# Editing a minibinder against a bacterial acyltransferase

Target, a bacterial acyltransferase: MIRKIKKTYRNILKAIYSNKVRRNALSIGENLNINFKTSVTSKTSLGDNFNSNGLNIIGKGRVKVGNNFHCGFGCIILTENHNHMGSAIPYDTTYIIKETIIEDNVWLGINVILLPGITIGEGAIIQAGSVVVCDIPPLAIAGGHPAKVFSWRDKEHYYKLKNEKSFH

Starting minibinder: SELPPDETEEERDQRELEELKRELRRELREAFAQGISRASMVSIVSGVFASLPPGDPMAILRRRYANGEISNEEYIEQLVSFN

Predicted complex (target, then binder):
Amino acid sequence: MIRKIKKTYRNILKAIYSNKVRRNALSIGENLNINFKTSVTSKTSLGDNFNSNGLNIIGKGRVKVGNNFHCGFGCIILTENHNHMGSAIPYDTTYIIKETIIEDNVWLGINVILLPGITIGEGAIIQAGSVVVCDIPPLAIAGGHPAKVFSWRDKEHYYKLKNEKSFH
Amino acid sequence: SELPPDETEEERDQRELEELKRELRRELREAFAQGISRASMVSIVSGVFASLPPGDPMAILRRRYANGEISNEEYIEQLVSFN
Repeated sequence: MIRKIKKTYRNILKAIYSNKVRRNALSIGENLNINFKTSVTSKTSLGDNFNSNGLNIIGKGRVKVGNNFHCGFGCIILTENHNHMGSAIPYDTTYIIKETIIEDNVWLGINVILLPGITIGEGAIIQAGSVVVCDIPPLAIAGGHPAKVFSWRDKEHYYKLKNEKSFH
Repeated sequence: SELPPDETEEERDQRELEELKRELRRELREAFAQGISRASMVSIVSGVFASLPPGDPMAILRRRYANGEISNEEYIEQLVSFN
């Protein structure tokens, strides 16, 4: 049965992807689910129920990801920039390194890019294809390049599900 | 995933299986080239290959390795080049 065989090969790939994340991360919570190649660093801390369909963390900055994170394919977190304020054009040999904080229950759509130093508030949703250049408030739904808040989760509905611990 | 026009569900499943096999071969080659522990990687893939049908080439390969019929080096070479 081809579908059973497909599932087996998919599970092998998931095991390989997960092994790479476990070996590289600073710390990991419970229930890791890595569906496609995911690159983290020795300064990356992951909470419980971390779900990635393809996240690439780049640079020497610390990254803290809260519980119940989900992302689509092609997501990038940048944690450093070349220093354009230094002694050469277009930049010098130094870097500006910044921490990234992603709070609990955040969902990133496919192909989302976070610039260095971003905090994504609890329960926020970032639409596919967005470039996030500023902090995103809790429960916000944001999108675009640059990403802007254009909607909000229903607060009563969100906290009802959170209090019931209804996490995917 | 997208279905081409006139592709049957079975043809899609077969195409997706071949894509998974190609991706697995790429990941294994990369892991071994980067000096990732051979014992750790062999353990991961062999555990999951036990779920394959007995006639599957990788199930056969895994059994031969488990029975001592091929060396660790021969097993790794076959893992990165299977079809």

All structures and changes in binding described here were computed, and none was measured.

## Step 1: E9L/E27D

Binder E9 formed a salt bridge with target R3, while binder E27 lay against L13 and Y17 and paired with K20. The edited design was a much poorer predicted binder than the start, which remained the current lead.

L9 found no lasting contact, and binder D13 also lost its bridge to R3. D27 kept its packing and hydrogen-bonded to Y17, but paired with K37 instead of K20. Lost charge pairing may explain the drop, though neither edit was isolated.

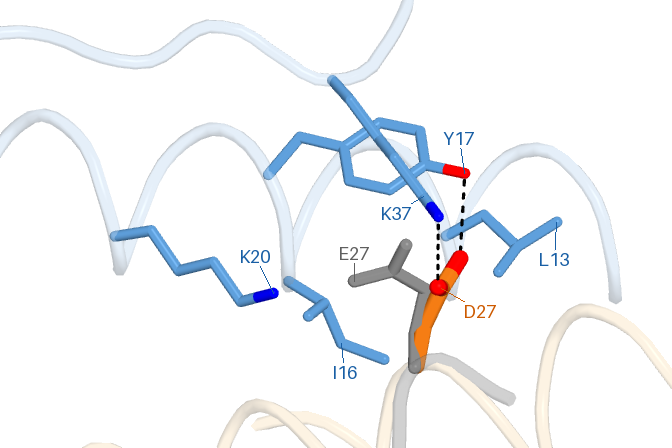
E27D beside target L13, I16, Y17, K20 and K37, with the old side chain gray, the new one orange and target residues blue. Only one of the repeated predictions is pictured each time, with dashes for its possible hydrogen bonds; some don't hold up in repeat predictions, and the text doesn't count them.

## Step 2: L24Y/M41I

In the binder's first helix, L24 touched target Y9, I12 and L13; in its second, M41 touched I16. Predicted binding hardly moved, and the edits were dropped.

Y24 kept Y9 and I12 but lost L13, and I41 had no steady partner. Neither lost contact appeared essential.

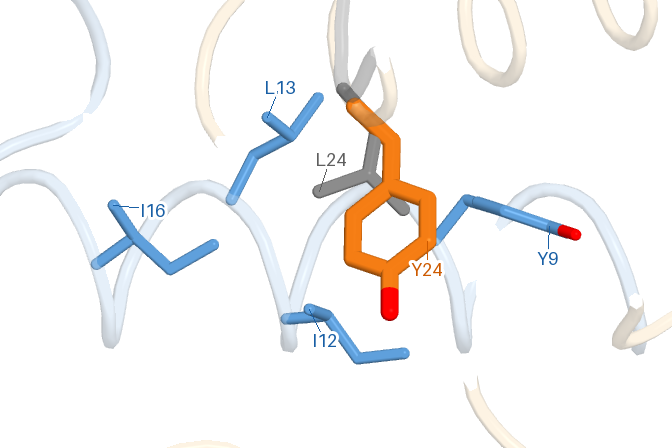
L24Y with target Y9, I12, L13 and I16.

## Step 3: K21M/E27D

Binder K21 rested against target Y9, and E27 held its bridge to K20. Replacing both gave a far poorer predicted binder, which was discarded.

The complex could not be modelled with confidence, so no new contacts could be read. Sharing E27D with step 1 cast suspicion on the shorter acid without excluding K21M.

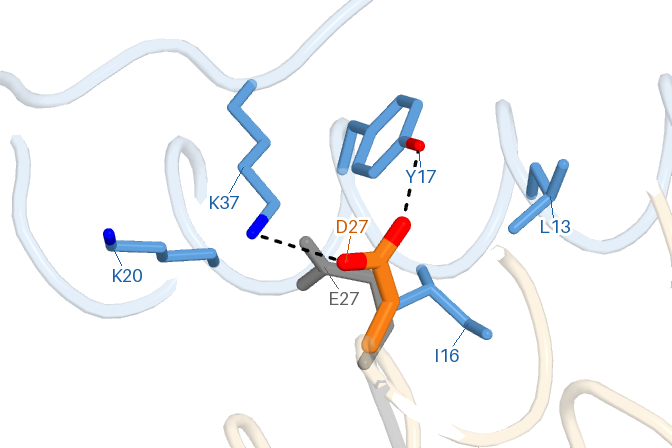
E27D with target L13, I16, Y17, K20 and K37.

## Step 4: E16R/E27Q

Binder E16 and E27 paired with target K6 and K20, respectively. This variant was a much poorer predicted binder, and the current lead stood.

No reliable binding arrangement emerged. Arginine would put a positive charge beside K6, and glutamine would remove a negative one beside K20, both plausibly costly on such a basic surface.

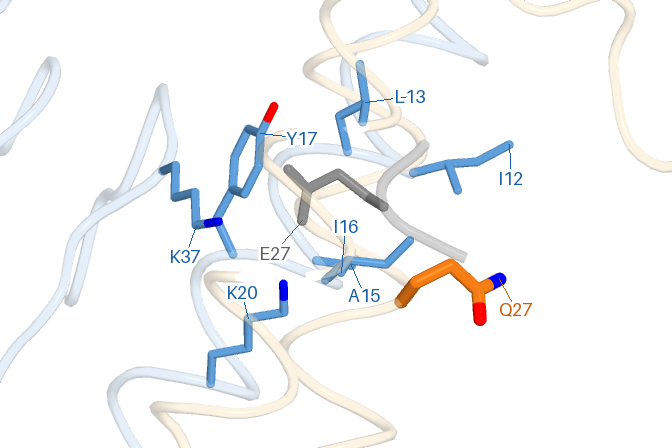
E27Q laid onto the earlier design's pose, with target I12, L13, A15, I16, Y17, K20 and K37.

## Step 5: E9P/E16N

Binder E9 and E16, both in the first helix, bridged to target R3 and K6. The result was a poorer predicted binder and was set aside.

P9 made no steady contact and N16 only grazed K6, although binder M58 gained contact with Y9. Losing the salt bridges probably hurt, and proline may also have disturbed the helix.

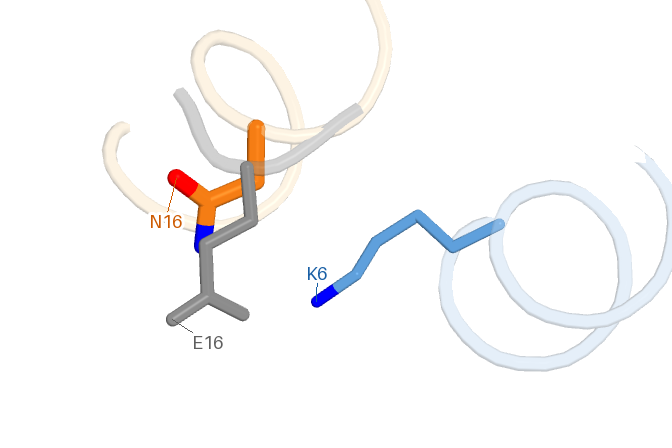
E16N beside target K6.

## Step 6: L17I/V48I

Binder L17 sat against target I5, K6 and Y9, and V48, in the second helix, against I12. The variant was an equally good predicted binder and was not adopted.

I17 exchanged Y9 for I2, while I48 stayed on I12. Similar hydrophobic side chains apparently served about as well.

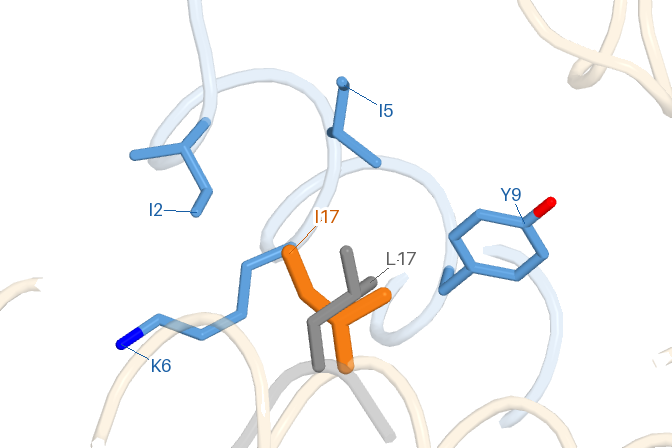
L17I with target I2, I5, K6 and Y9.

## Step 7: L24E/L52I

Binder L24 contacted target Y9, I12 and L13, and the loop residue L52 contacted I5, T8 and Y9. Neither a better nor a poorer predicted binder resulted, so the current lead stayed.

E24 retained Y9 and I12, and I52 only T8. Elsewhere, binder L17 gained I2 and I44 gained I16, while F49 lost I12 and P53 lost I5. Repacking may have compensated, but position 24 seemed tolerant even of an acid.

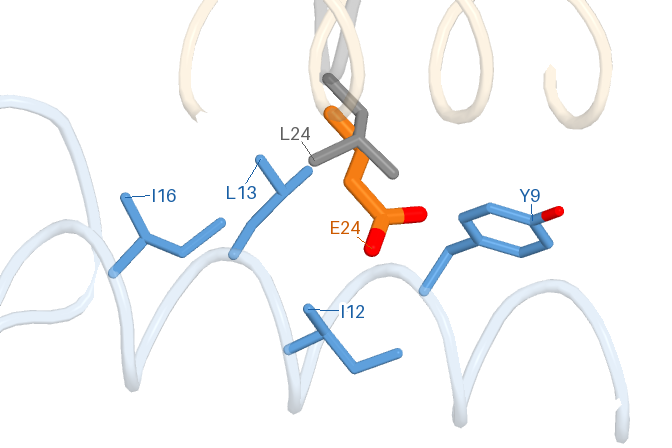
L24E with target Y9, I12, L13 and I16.

## Step 8: L20D/K21L

Binder L20 lay among target K6, Y9 and R10, with neighboring K21 also on Y9. The pair of edits made a far poorer predicted binder and was rejected.

Its placement on the target was too uncertain to interpret. Aspartate offers little surface to pack against a ring or the carbon stems of basic residues, but losing K21, as in step 3, could also have been responsible.

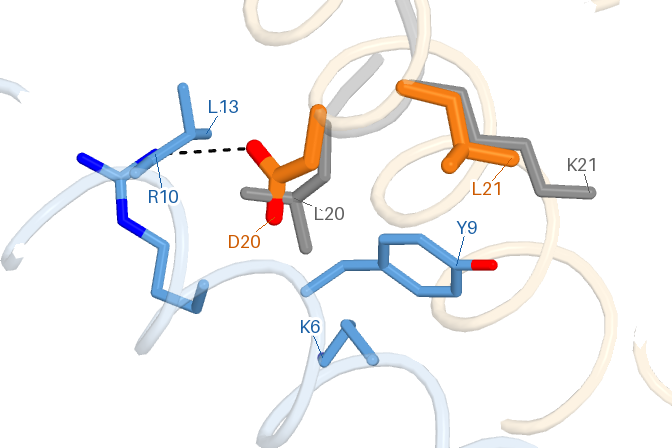
L20D/K21L with target K6, Y9, R10 and L13.

## Step 9: L20Y/S51Y

Binder L20 was packed against target K6, Y9 and R10, whereas S51, in the second helix, only brushed K4 and T8. As a predicted binder the variant was level with the current lead, which was retained.

Y20 kept K6 and R10 and traded Y9 for L13; Y51 just reached T8. Together with step 8, this suggested that position 20 needs bulk more than leucine specifically.

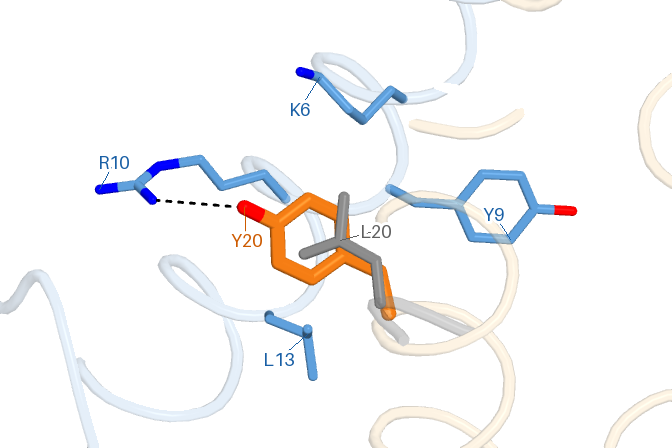
L20Y with target K6, Y9, R10 and L13.

## Step 10: E27Q/I36R

Binder E27 paired with target K20, and I36, in a loop, leaned on R23. Predicted binding was essentially unchanged, and neither edit was kept.

Q27 hydrogen-bonded to K20 and lay against L13, I16 and Y17, while R36 scarcely met R23. Length and hydrogen bonding may therefore matter more than charge at 27, making E16R the likelier cause of the drop in step 4.

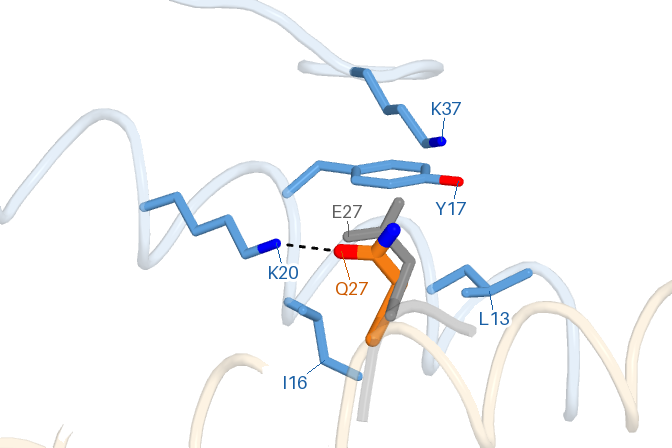
E27Q with target L13, I16, Y17, K20 and K37.

## Step 11: P4L/V80T

Neither binder P4, in the N-terminal loop, nor V80, in the fourth helix, touched the target consistently. The edits yielded a better predicted binder, which became the current lead.

L4 and T80 had no steady target partners either, so the contacts did not explain the gain.

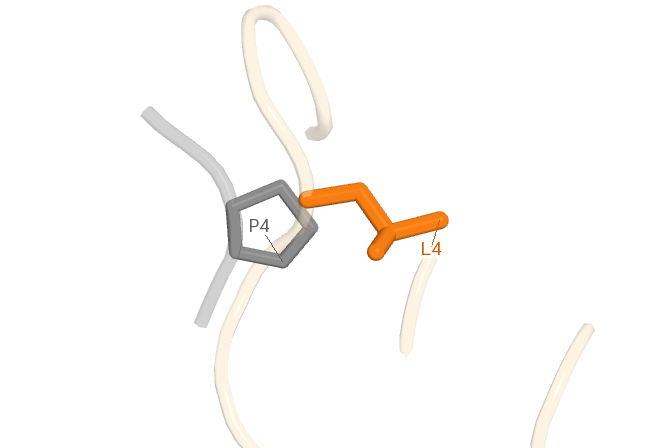
P4L, with no target residue near enough to be drawn.

## Step 12: A31E/G47P

Binder A31, in the first helix, and G47, in the second, had no lasting target contacts. This design was a much better predicted binder and took over as the current lead, carrying P4L/V80T with it.

E31 packed against target I16 and K20 and formed salt bridges with K20 and R23, while P47 made no steady contact. Binder E23 gained F36 and L17 moved from I5 toward I2, but E9 lost its bridge to R3. Glutamate suited this spot, with a carbon stem for packing and a charged tip for the basic residues. It was the likelier source of the gain, although an effect of P47 on the helix could not be separated.

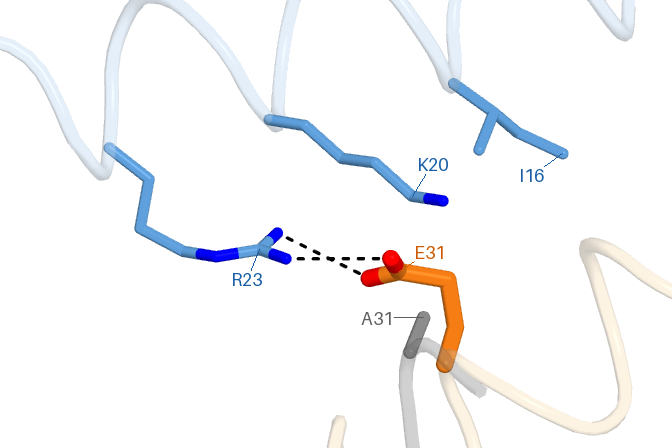
A31E with target I16, K20 and R23.

## Step 13: L28I/D56N

Binder L28 rested on target I16, and the loop residue D56 paired with K4. The variant was a comparable predicted binder and was not carried forward.

I28 only skimmed I16, and N56 lost the bridge. Binder I44 picked up I16, perhaps compensating, and the K4 pairing seemed dispensable.

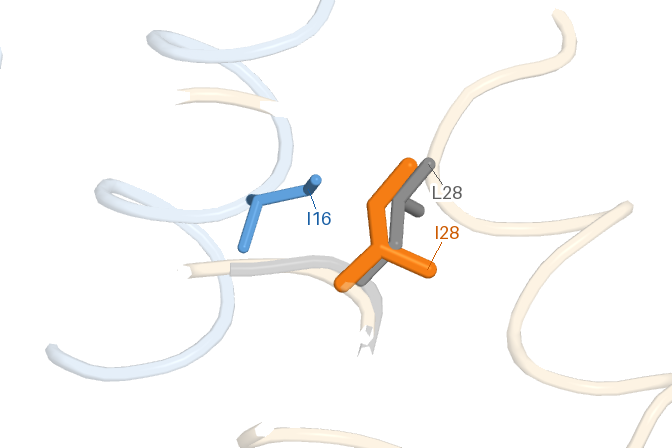
L28I beside target I16.

## Step 14: L28I/Q34D

Binder L28 contacted target I16, while Q34, late in the first helix, grazed R23. Again the predicted binding stayed about the same, as did the current lead.

I28 packed on I16 this time, but D34 found no steady partner. An extra acid apparently offered little when it did not engage a basic side chain.

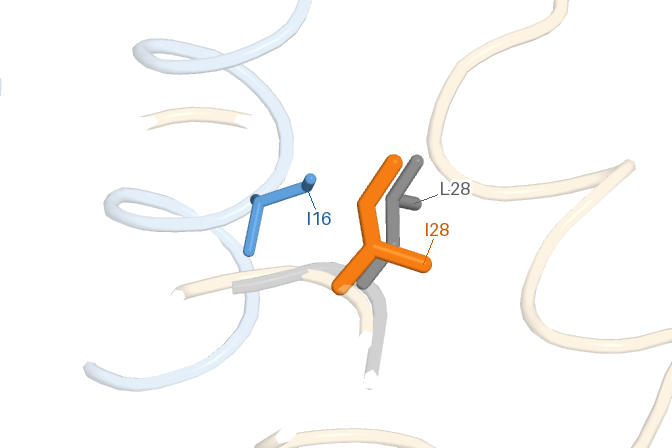
L28I with target I16.

## Step 15: L24V/T80M

In the current lead, binder L24 touched target Y9 and L13, and T80 lightly brushed Y9. A poorer predicted binder resulted, and both edits were dropped.

V24 packed on I12 and L13 but lost Y9, and M80 had no steady contact. Binder E23 also lost F36 and M58 lost T8, despite some new packing elsewhere. Leucine, tyrosine and glutamate at 24 had all reached Y9, so valine may have been too short, though losing T80 could equally have mattered.

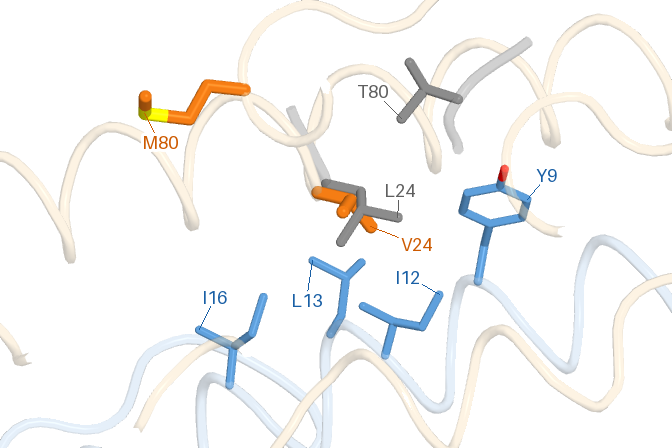
L24V/T80M with target Y9, I12, L13 and I16.

## The final design

The best design came from step 12 and carried P4L/A31E/G47P/V80T. It was a far better predicted binder than the start, with a confidently modelled interface.

Final minibinder: SELLPDETEEERDQRELEELKRELRRELREEFAQGISRASMVSIVSPVFASLPPGDPMAILRRRYANGEISNEEYIEQLTSFN

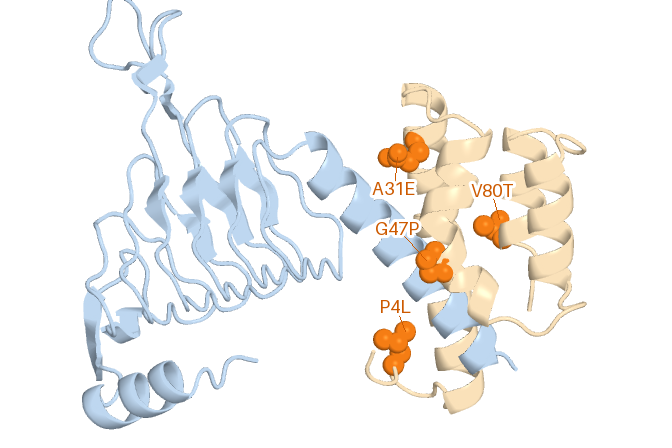
The final complex, with the target pale blue, the binder pale orange and side chains that differ from the start as orange spheres.

## What this target wants from a binder

The predictions favor hydrophobic packing along the target's helical stripe of I2, I5, Y9, I12, L13 and I16. Binder L17, L20, L24 and L28 supplied much of it, supported by V48, F49, M58 and F82. Isoleucine was tolerated at 17, 28 and 48, and tyrosine at 20 and 24.

Around that stripe, the predictions favor acids that reach the target's basic residues: binder D13 and E16 for K6, E27 and E30 for K20 and K37, and E31 for K20 and R23. Glutamine could stand in at 27.

They disfavor designs that shorten 20 or 27 to aspartate, shorten 24 to valine, remove the negative charge at 16, or replace E9 or K21. Each of these edits came paired with another, so its individual cost remains uncertain.